Supplementary Note: Sequential edits to an antibody Fv directed at a Streptomyces helicase-associated domain protein

The target was a helicase-associated domain-containing protein from Streptomyces; residues were numbered sequentially along each chain shown.

Target sequence: MQVCRRWETHLATARQFHAREGHLQPSRKHIEIVNGEEIKLGTFLDNTRRRATKLSAERRDALNTLDMHW

Starting antibody, heavy and light variable domains: VH: EVQLVESGGGVVQPGGSLRLSCAASGFTISSYPMHWVRQAPGKGLEWVSVISAEEGRTYYADSVKGRFSISRDDSKNSLYLQMNSLRTEDTALYYCAKEIVEFDPDTLRVRNYMDVWGQGTTVTVSS VL: QSVLTQPPSASGTPGQRVTISCSGSSSNIGRNGVNWYQQLPGTAPKLLIYSNNYRASGVPDRFSGSKSGTSASLAISGLQSEDEADYYCAAKDRGNKWVFGGGTKLTVL

Backbone model:
Amino acid sequence: MQVCRRWETHLATARQFHAREGHLQPSRKHIEIVNGEEIKLGTFLDNTRRRATKLSAERRDALNTLDMHW
Amino acid sequence: EVQLVESGGGVVQPGGSLRLSCAASGFTISSYPMHWVRQAPGKGLEWVSVISAEEGRTYYADSVKGRFSISRDDSKNSLYLQMNSLRTEDTALYYCAKEIVEFDPDTLRVRNYMDVWGQGTTVTVSS
Amino acid sequence: QSVLTQPPSASGTPGQRVTISCSGSSSNIGRNGVNWYQQLPGTAPKLLIYSNNYRASGVPDRFSGSKSGTSASLAISGLQSEDEADYYCAAKDRGNKWVFGGGTKLTVL
């Protein structure tokens, strides 16, 4: 039942975590519940770091606004 | 029925210390970011500090960083502000406030706001 | 000096419309929702508007909010004598800090 997550959903998830905790450094296994749905935020951020050179400037800027640690 | 009640204010000399308390009822304090906001006599609101939900991470205004410490005791459902090295400019009415963090599924954005405030406790720093 | 800039005062007569501006920057209003708080004399602040234009529970329809870029506005239509209060805009800023405007004292003439 794994659903392919769109960037917008993961970014919204990162926004919720940041708004609640004040940073964007969840554990690697952290799961965030957004609108009743479980999102693997820790995994998303790890994958994004590994692929950082392939991110658009827009997407990188969005994460930097949330204090992303690369 | 959600209520916040501050206490512990008083008169202290510059350089002194004071500990403020905020008792929460009607909700679990660790489930929401909790704030201290102050208002000097005749002046506007100035944000002081927040403790995040769950993890309890702390953040401070530059004007108080290194002198003030926010904390909470989940077993007593209470928020605290330890104030050290007090200065006359710290004289104010101190409020605690509860923050709502709410997901908006239509915009995919987060709403952040302080929905409940206490009535405040007064701190006067004078010689 | 407050991080968010509001006019220090505003006035109107009963029934009129008044607006209160709030100017910030890309690090606060430009990326985060704007909240408005009302403070009646001798009382704690009360939430009026959150996330730019949502009214808090129990707030009459005559209160409305808007945001454009790094600026926000609170509008009060059908002004009433009980609207005489101080009004503060607020937003989250970088570093999980919060900022308030300096406040606007609204006088109902």

All structures and outcomes below were computed, not measured; they are likely to hold, but no experiment has checked them.

The first candidate carried heavy-chain Ser52Gly and heavy-chain Tyr59Asp, which together were likely to disfavor complex formation strongly relative to the starting antibody. Both residues sat in CDR-H2. The Ser52 side chain hydrogen-bonded to target Glu21, and the Tyr59 side chain reached the backbone of target Glu21 and Gly22 while lying against Gly22. With the edits, the model found no dependable placement. Glycine has no side chain to bond with, and aspartate may have added unwelcome negative charge near Glu21. The pair was not separated, and the starting antibody remained the working design.

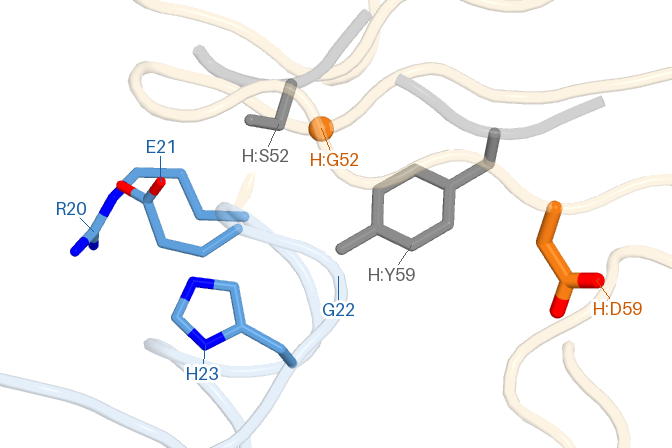
Close-up of heavy-chain Tyr59Asp and Ser52Gly, with the old side chains in gray, the new ones in orange, and target residues Arg20, Glu21, Gly22 and His23 in blue. Dashes in these pictures mark polar contacts in a single prediction; the discussion ignores those that don't recur across predictions.

The heavy-chain Leu108Phe and light-chain Arg31Leu variant of the binder was predicted to keep roughly the affinity of the working design. In CDR-H3, Leu108 had packed on target Ala12, and its backbone had hydrogen-bonded to Arg15; Phe108 lay against Glu8 instead. In CDR-L1, Leu31 kept the packing of Arg31 on target Thr65. Elsewhere, light-chain Asn96 moved from Gly22 to His18. These gains and losses may have offset one another. The edits were not carried forward.

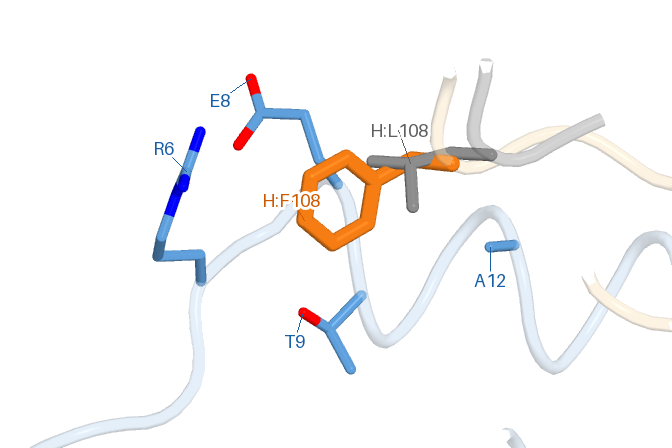
Close-up of heavy-chain Leu108Phe beside target residues Arg6, Glu8, Thr9 and Ala12.

Mutant: light-chain Lys92Trp with light-chain Arg94Ile; predicted classification: strongly affinity-reducing against the working design. Both positions belonged to CDR-L3. Lys92 had only grazed target His18 and Ala19, and Arg94 had come just within reach of Asp67. The modelled complex lost any reliable arrangement, so no new contacts could be read. Such slight original contacts do not explain so large a drop, though the loss of two positive charges may have contributed. The working design stayed unchanged.

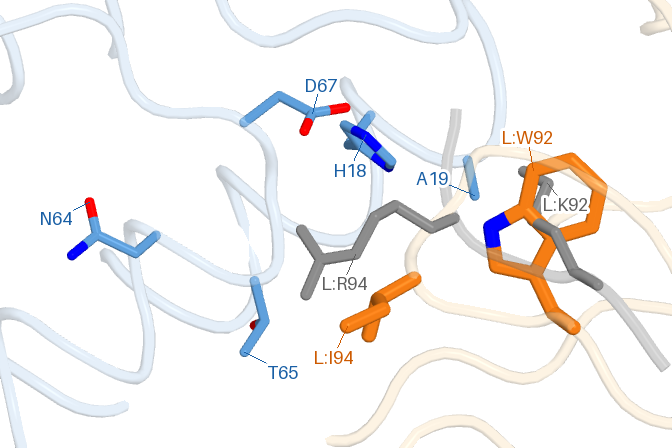
Close-up of light-chain Lys92Trp and Arg94Ile near target residues His18, Ala19, Asn64, Thr65 and Asp67.

Curator note: with heavy-chain Phe103Lys and light-chain Asn96Tyr in place, the binder was predicted to bind the target far worse than the working design. Phe103, in CDR-H3, had packed on target Ala12 and Val34, a nonpolar patch where a charged lysine was probably poorly suited. Asn96, in CDR-L3, had rested on Gly22, and tyrosine put a much bulkier ring there. The prediction gave no trustworthy interface for the pair, and the two contributions could not be divided. Neither edit was kept.

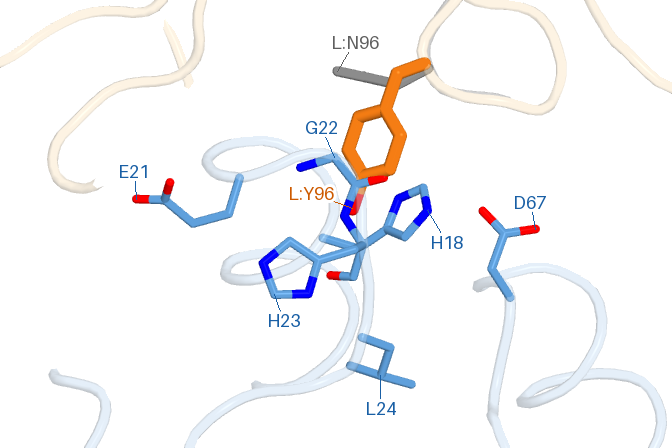
Close-up of light-chain Asn96Tyr, laid onto the earlier design's pose, with target residues His18, Glu21, Gly22, His23, Leu24 and Asp67.

Next to the working design, the variant with heavy-chain Tyr59Phe and heavy-chain Pro105Met was predicted to bind the target far worse. Phenylalanine kept the aromatic ring of Tyr59 but not its hydroxyl, and so could not make the side-chain hydrogen bonds to the backbone of target Glu21 and Gly22. That loss probably mattered. Pro105, in CDR-H3, had made only marginal contact with Asn35, and the effect of methionine there was not isolated. Again the computed pose was unreliable, and the working design was retained.

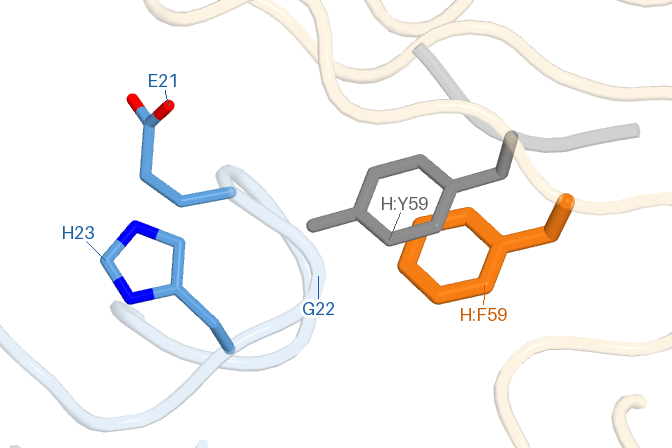
Close-up of heavy-chain Tyr59Phe with target residues Glu21, Gly22 and His23.

If heavy-chain Ser52Pro and heavy-chain Leu108Ile were tested together, they would be expected to come out far behind the working design. Proline at 52 lacked the hydroxyl with which Ser52 had bonded to target Glu21, a plausible source of trouble. Leu108 had packed on Ala12 and used its backbone to bond with Arg15; isoleucine was similar in size and polarity but different in shape. No settled binding arrangement emerged, so the share owed to each edit was unknown. The working design did not change.

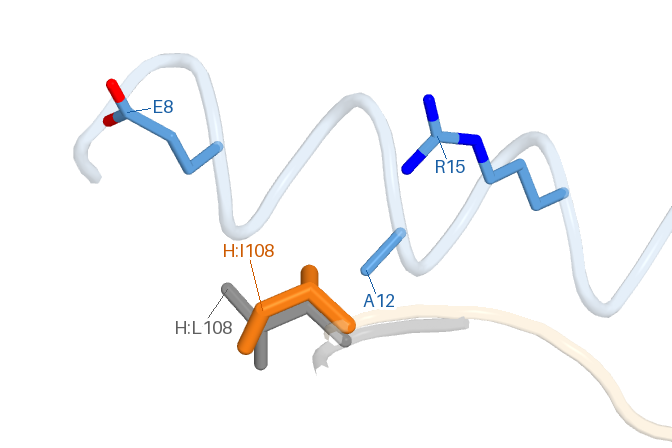
Close-up of heavy-chain Leu108Ile, laid onto the earlier design's pose, with target residues Glu8, Ala12 and Arg15.

Heavy-chain Glu99Gln and light-chain Lys92Arg, made together, were likely to favor complex formation strongly over the working design. Glu99, in CDR-H3, had been only peripheral to target Ala19; the Gln99 side chain hydrogen-bonded to that residue's backbone. Arg92 replaced the slight contacts of Lys92 with hydrogen bonds to both the backbone and side chain of His18, and packed on Ala19. These new polar contacts probably outweighed the loss of the Leu108 backbone bond to Arg15 and of Val110 packing on Ala19. The relative shares of the edits remained unknown. Both were carried forward in a new working design.

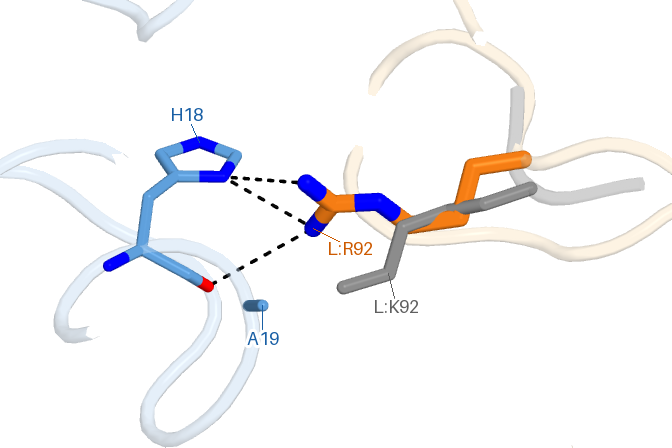
Close-up of light-chain Lys92Arg with target residues His18 and Ala19.

The heavy-chain Val101Ile and heavy-chain Asn112Ala variant of the binder was predicted to gain affinity over the working design, by a plain margin. Both edits lay in CDR-H3. Val101 had packed on target Gln16, Ala19 and Arg20; the larger Ile101 kept the latter two but not Gln16. Asn112 had scarcely met Ala19, and Ala112 made no lasting contact. Tyr59 now also packed on Glu21, and Leu108 on Glu8. The added nonpolar bulk of isoleucine may have helped, but the pair was not separated. Both edits entered the working design.

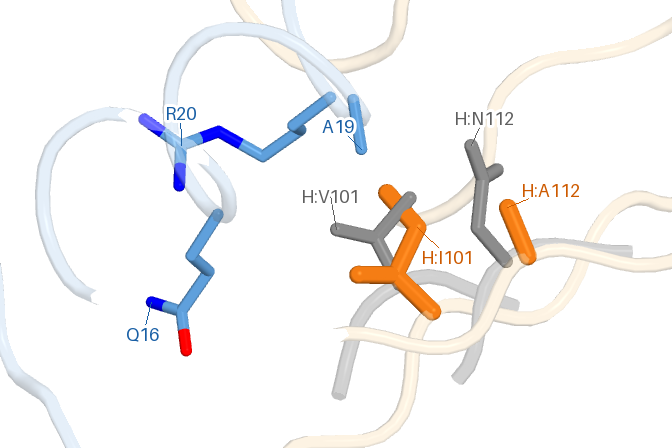
Close-up of heavy-chain Val101Ile and Asn112Ala with target residues Gln16, Ala19 and Arg20.

Mutant: heavy-chain Glu55Gly with heavy-chain Ile101Leu; predicted classification: affinity-reducing against the working design. In CDR-H2, the Glu55 side chain had hydrogen-bonded to target His23 while its backbone bonded to Glu21, despite the like charge nearby. Gly55 retained only a faint contact with Glu21. Leu101 still packed on Ala19 and Arg20, as Ile101 had. The lost contacts at 55 were the likelier cause, although the leucine could not be cleared. The working design kept Glu55 and Ile101.

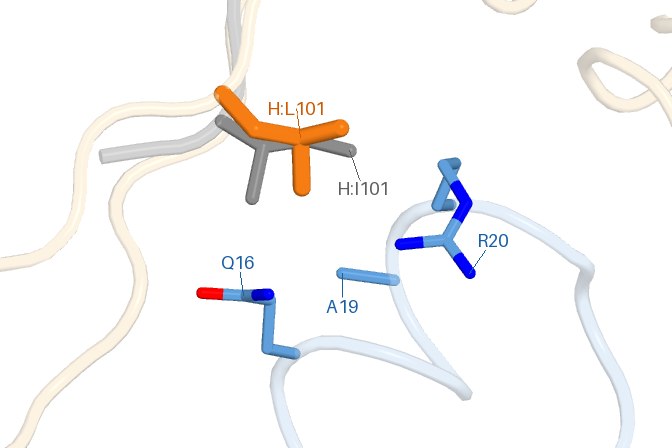
Close-up of heavy-chain Ile101Leu with target residues Gln16, Ala19 and Arg20.

Curator note: with heavy-chain Gln99Asp and light-chain Gly95Ala in place, the binder was predicted to bind the target far worse than the working design. The Gln99 side chain had hydrogen-bonded to the backbone of target Ala19; aspartate was shorter and negatively charged, and probably a poor substitute. Gly95, in CDR-L3, had lain at the edge of contact with Asp67, which gave little basis for judging the alanine. The model could not place the variant with confidence, and neither edit was adopted.

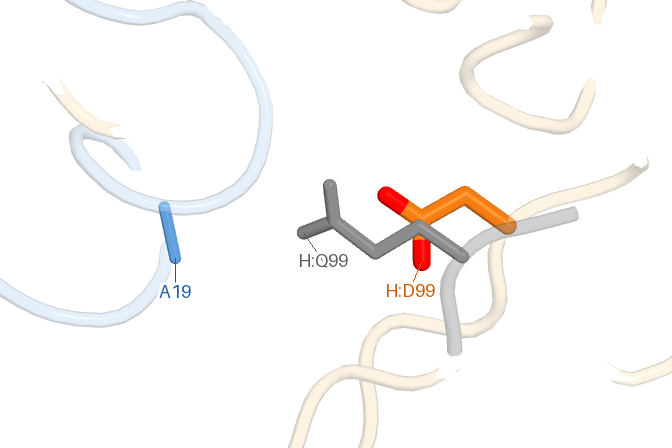
Close-up of heavy-chain Gln99Asp with target residue Ala19.

Next to the working design, the variant with heavy-chain Phe103Leu and light-chain Arg31Ser was predicted to bind the target about equally well. Leu103 still packed on target Ala12 and Val34 but gave up the contact Phe103 had made with Asn35. Ser31 stayed against Thr65, as Arg31 had. A new salt bridge joined heavy-chain Glu54 to target Arg20 and may have compensated for the smaller side chain at 103. The working design was left as it was.

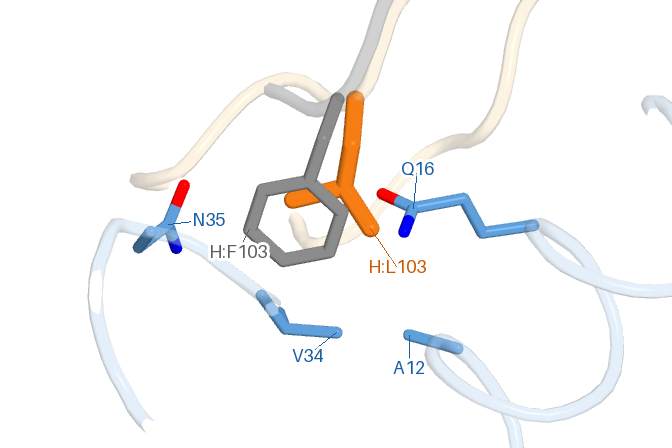
Close-up of heavy-chain Phe103Leu with target residues Ala12, Gln16, Val34 and Asn35.

If heavy-chain Phe103Leu and heavy-chain Leu108Phe were tested together, they would be expected to come out behind the working design. Leu103 now packed only on target Ala12, without the Val34 and Asn35 contacts of Phe103. Phe108 packed on Glu8, as Leu108 had, and added Ala12. The extra contact at 108 probably did not make up for the nonpolar contact lost at 103. The combination was set aside.

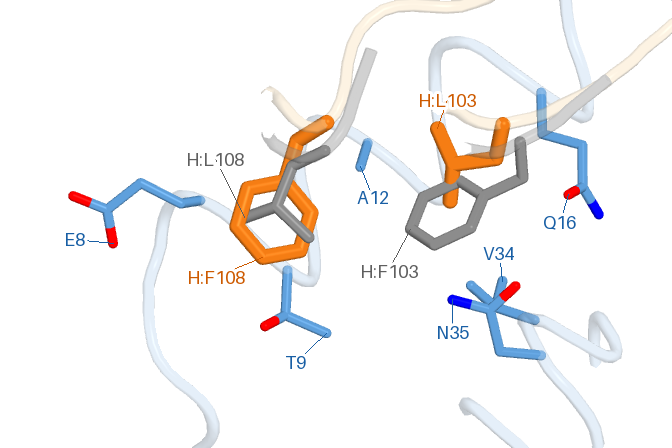
Close-up of heavy-chain Phe103Leu and Leu108Phe with target residues Glu8, Thr9, Ala12, Gln16, Val34 and Asn35.

Heavy-chain Leu108Phe and heavy-chain Arg109Glu together were likely to leave complex formation about where it stood with the working design. Phe108 packed on target Glu8, Thr9 and Ala12, where Leu108 had touched only Glu8. Residue 109 had no steady target contact as either arginine or glutamate, which may be why reversing its charge cost little. Heavy-chain Glu54 also formed a salt bridge with Arg20, and Val110 packed on Ala12. The contacts do not show why these additions brought no clear gain. The working design was unchanged.

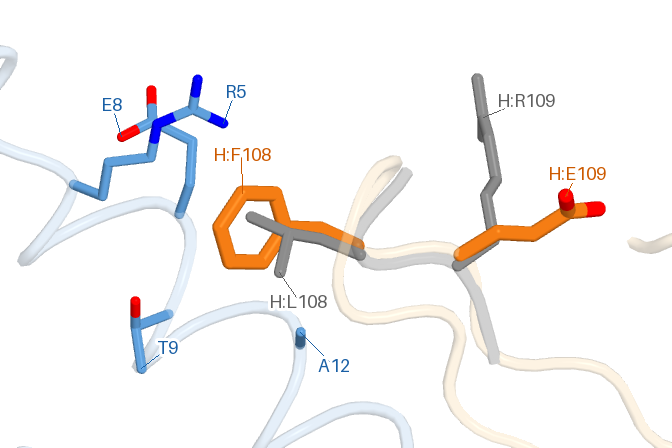
Close-up of heavy-chain Leu108Phe and Arg109Glu with target residues Arg5, Glu8, Thr9 and Ala12.

The heavy-chain Ala53Lys and light-chain Arg92Ile variant of the binder was predicted to lose much of the working design's affinity. Ala53, in CDR-H2, had packed on target Arg20 and shared a backbone-to-backbone hydrogen bond with it; lysine brought a second positive charge close to that arginine. Isoleucine could not replace the side-chain hydrogen bond of Arg92 to His18. Either change could plausibly have been harmful, but the modelled complex was too uncertain to apportion the loss. Ala53 and Arg92 were retained.

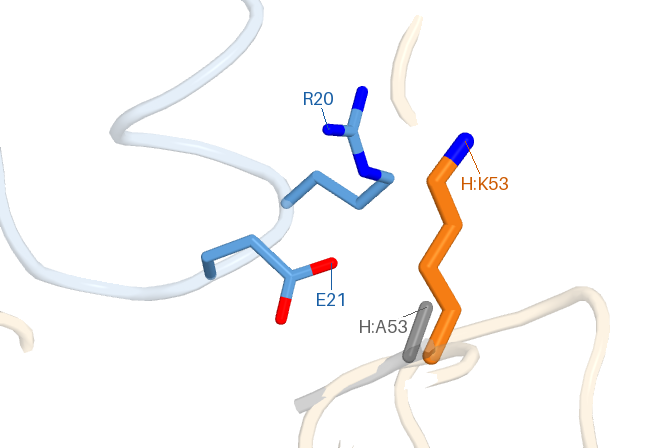
Close-up of heavy-chain Ala53Lys, laid onto the earlier design's pose, with target residues Arg20 and Glu21.

Mutant: heavy-chain Leu108Phe with light-chain Arg31His; predicted classification: affinity-neutral, or nearly so, against the working design. Phe108 again packed on target Glu8, Thr9 and Ala12. His31 hydrogen-bonded to Asp61 and packed on Asp61, Ala62 and Thr65, whereas Arg31 had met only Thr65. The Glu54 salt bridge to Arg20 was also present. Why this broader contact earned no clear advantage is not evident from the structure. The edits were not carried forward.

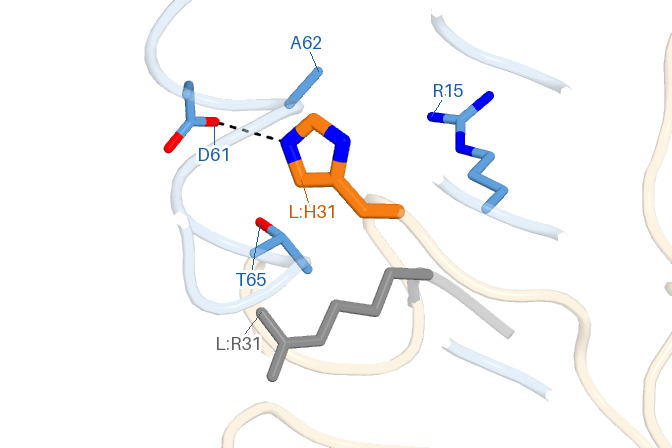
Close-up of light-chain Arg31His with target residues Arg15, Asp61, Ala62 and Thr65.

The best design overall was therefore the starting antibody with heavy-chain Glu99Gln, Val101Ile and Asn112Ala and light-chain Lys92Arg. It was predicted to bind far better than the start, through an interface modelled with moderate confidence.

Final antibody, heavy and light variable domains: VH: EVQLVESGGGVVQPGGSLRLSCAASGFTISSYPMHWVRQAPGKGLEWVSVISAEEGRTYYADSVKGRFSISRDDSKNSLYLQMNSLRTEDTALYYCAKQIIEFDPDTLRVRAYMDVWGQGTTVTVSS VL: QSVLTQPPSASGTPGQRVTISCSGSSSNIGRNGVNWYQQLPGTAPKLLIYSNNYRASGVPDRFSGSKSGTSASLAISGLQSEDEADYYCAARDRGNKWVFGGGTKLTVL

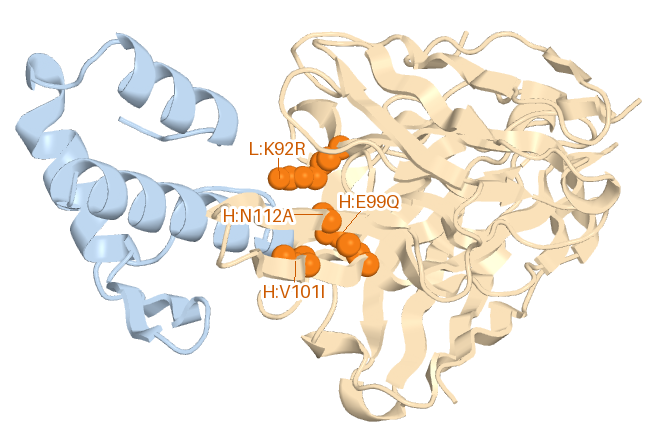
The whole final complex, with the target in pale blue, the binder in pale orange, and the side chains that differ from the start as orange spheres.

For this target, the predictions favored a polar CDR-H2 set against the end of the helix and the loop after it. Heavy-chain Ser52 and Tyr59 appeared to need their hydroxyls for Glu21 and Gly22: every replacement tried fared far worse, though always alongside another edit. Glu55 was best kept for His23, and a small residue at 53 seemed safer than lysine beside Arg20. In CDR-H3, glutamine at 99 suited the backbone of Ala19, and isoleucine at 101 suited Ala19 and Arg20. Position 103 called for a nonpolar side chain against Ala12 and Val34; phenylalanine was the safer choice, since leucine held level in one pairing and fell behind in another. Position 108 accepted leucine or, in most pairings, phenylalanine. On the light chain, arginine at 92 was favored for His18, while position 31 tolerated varied side chains near Thr65. The changes to avoid were lysine at 103, aspartate at 99, and tryptophan or isoleucine at light-chain 92, with the caution that each was judged only in company.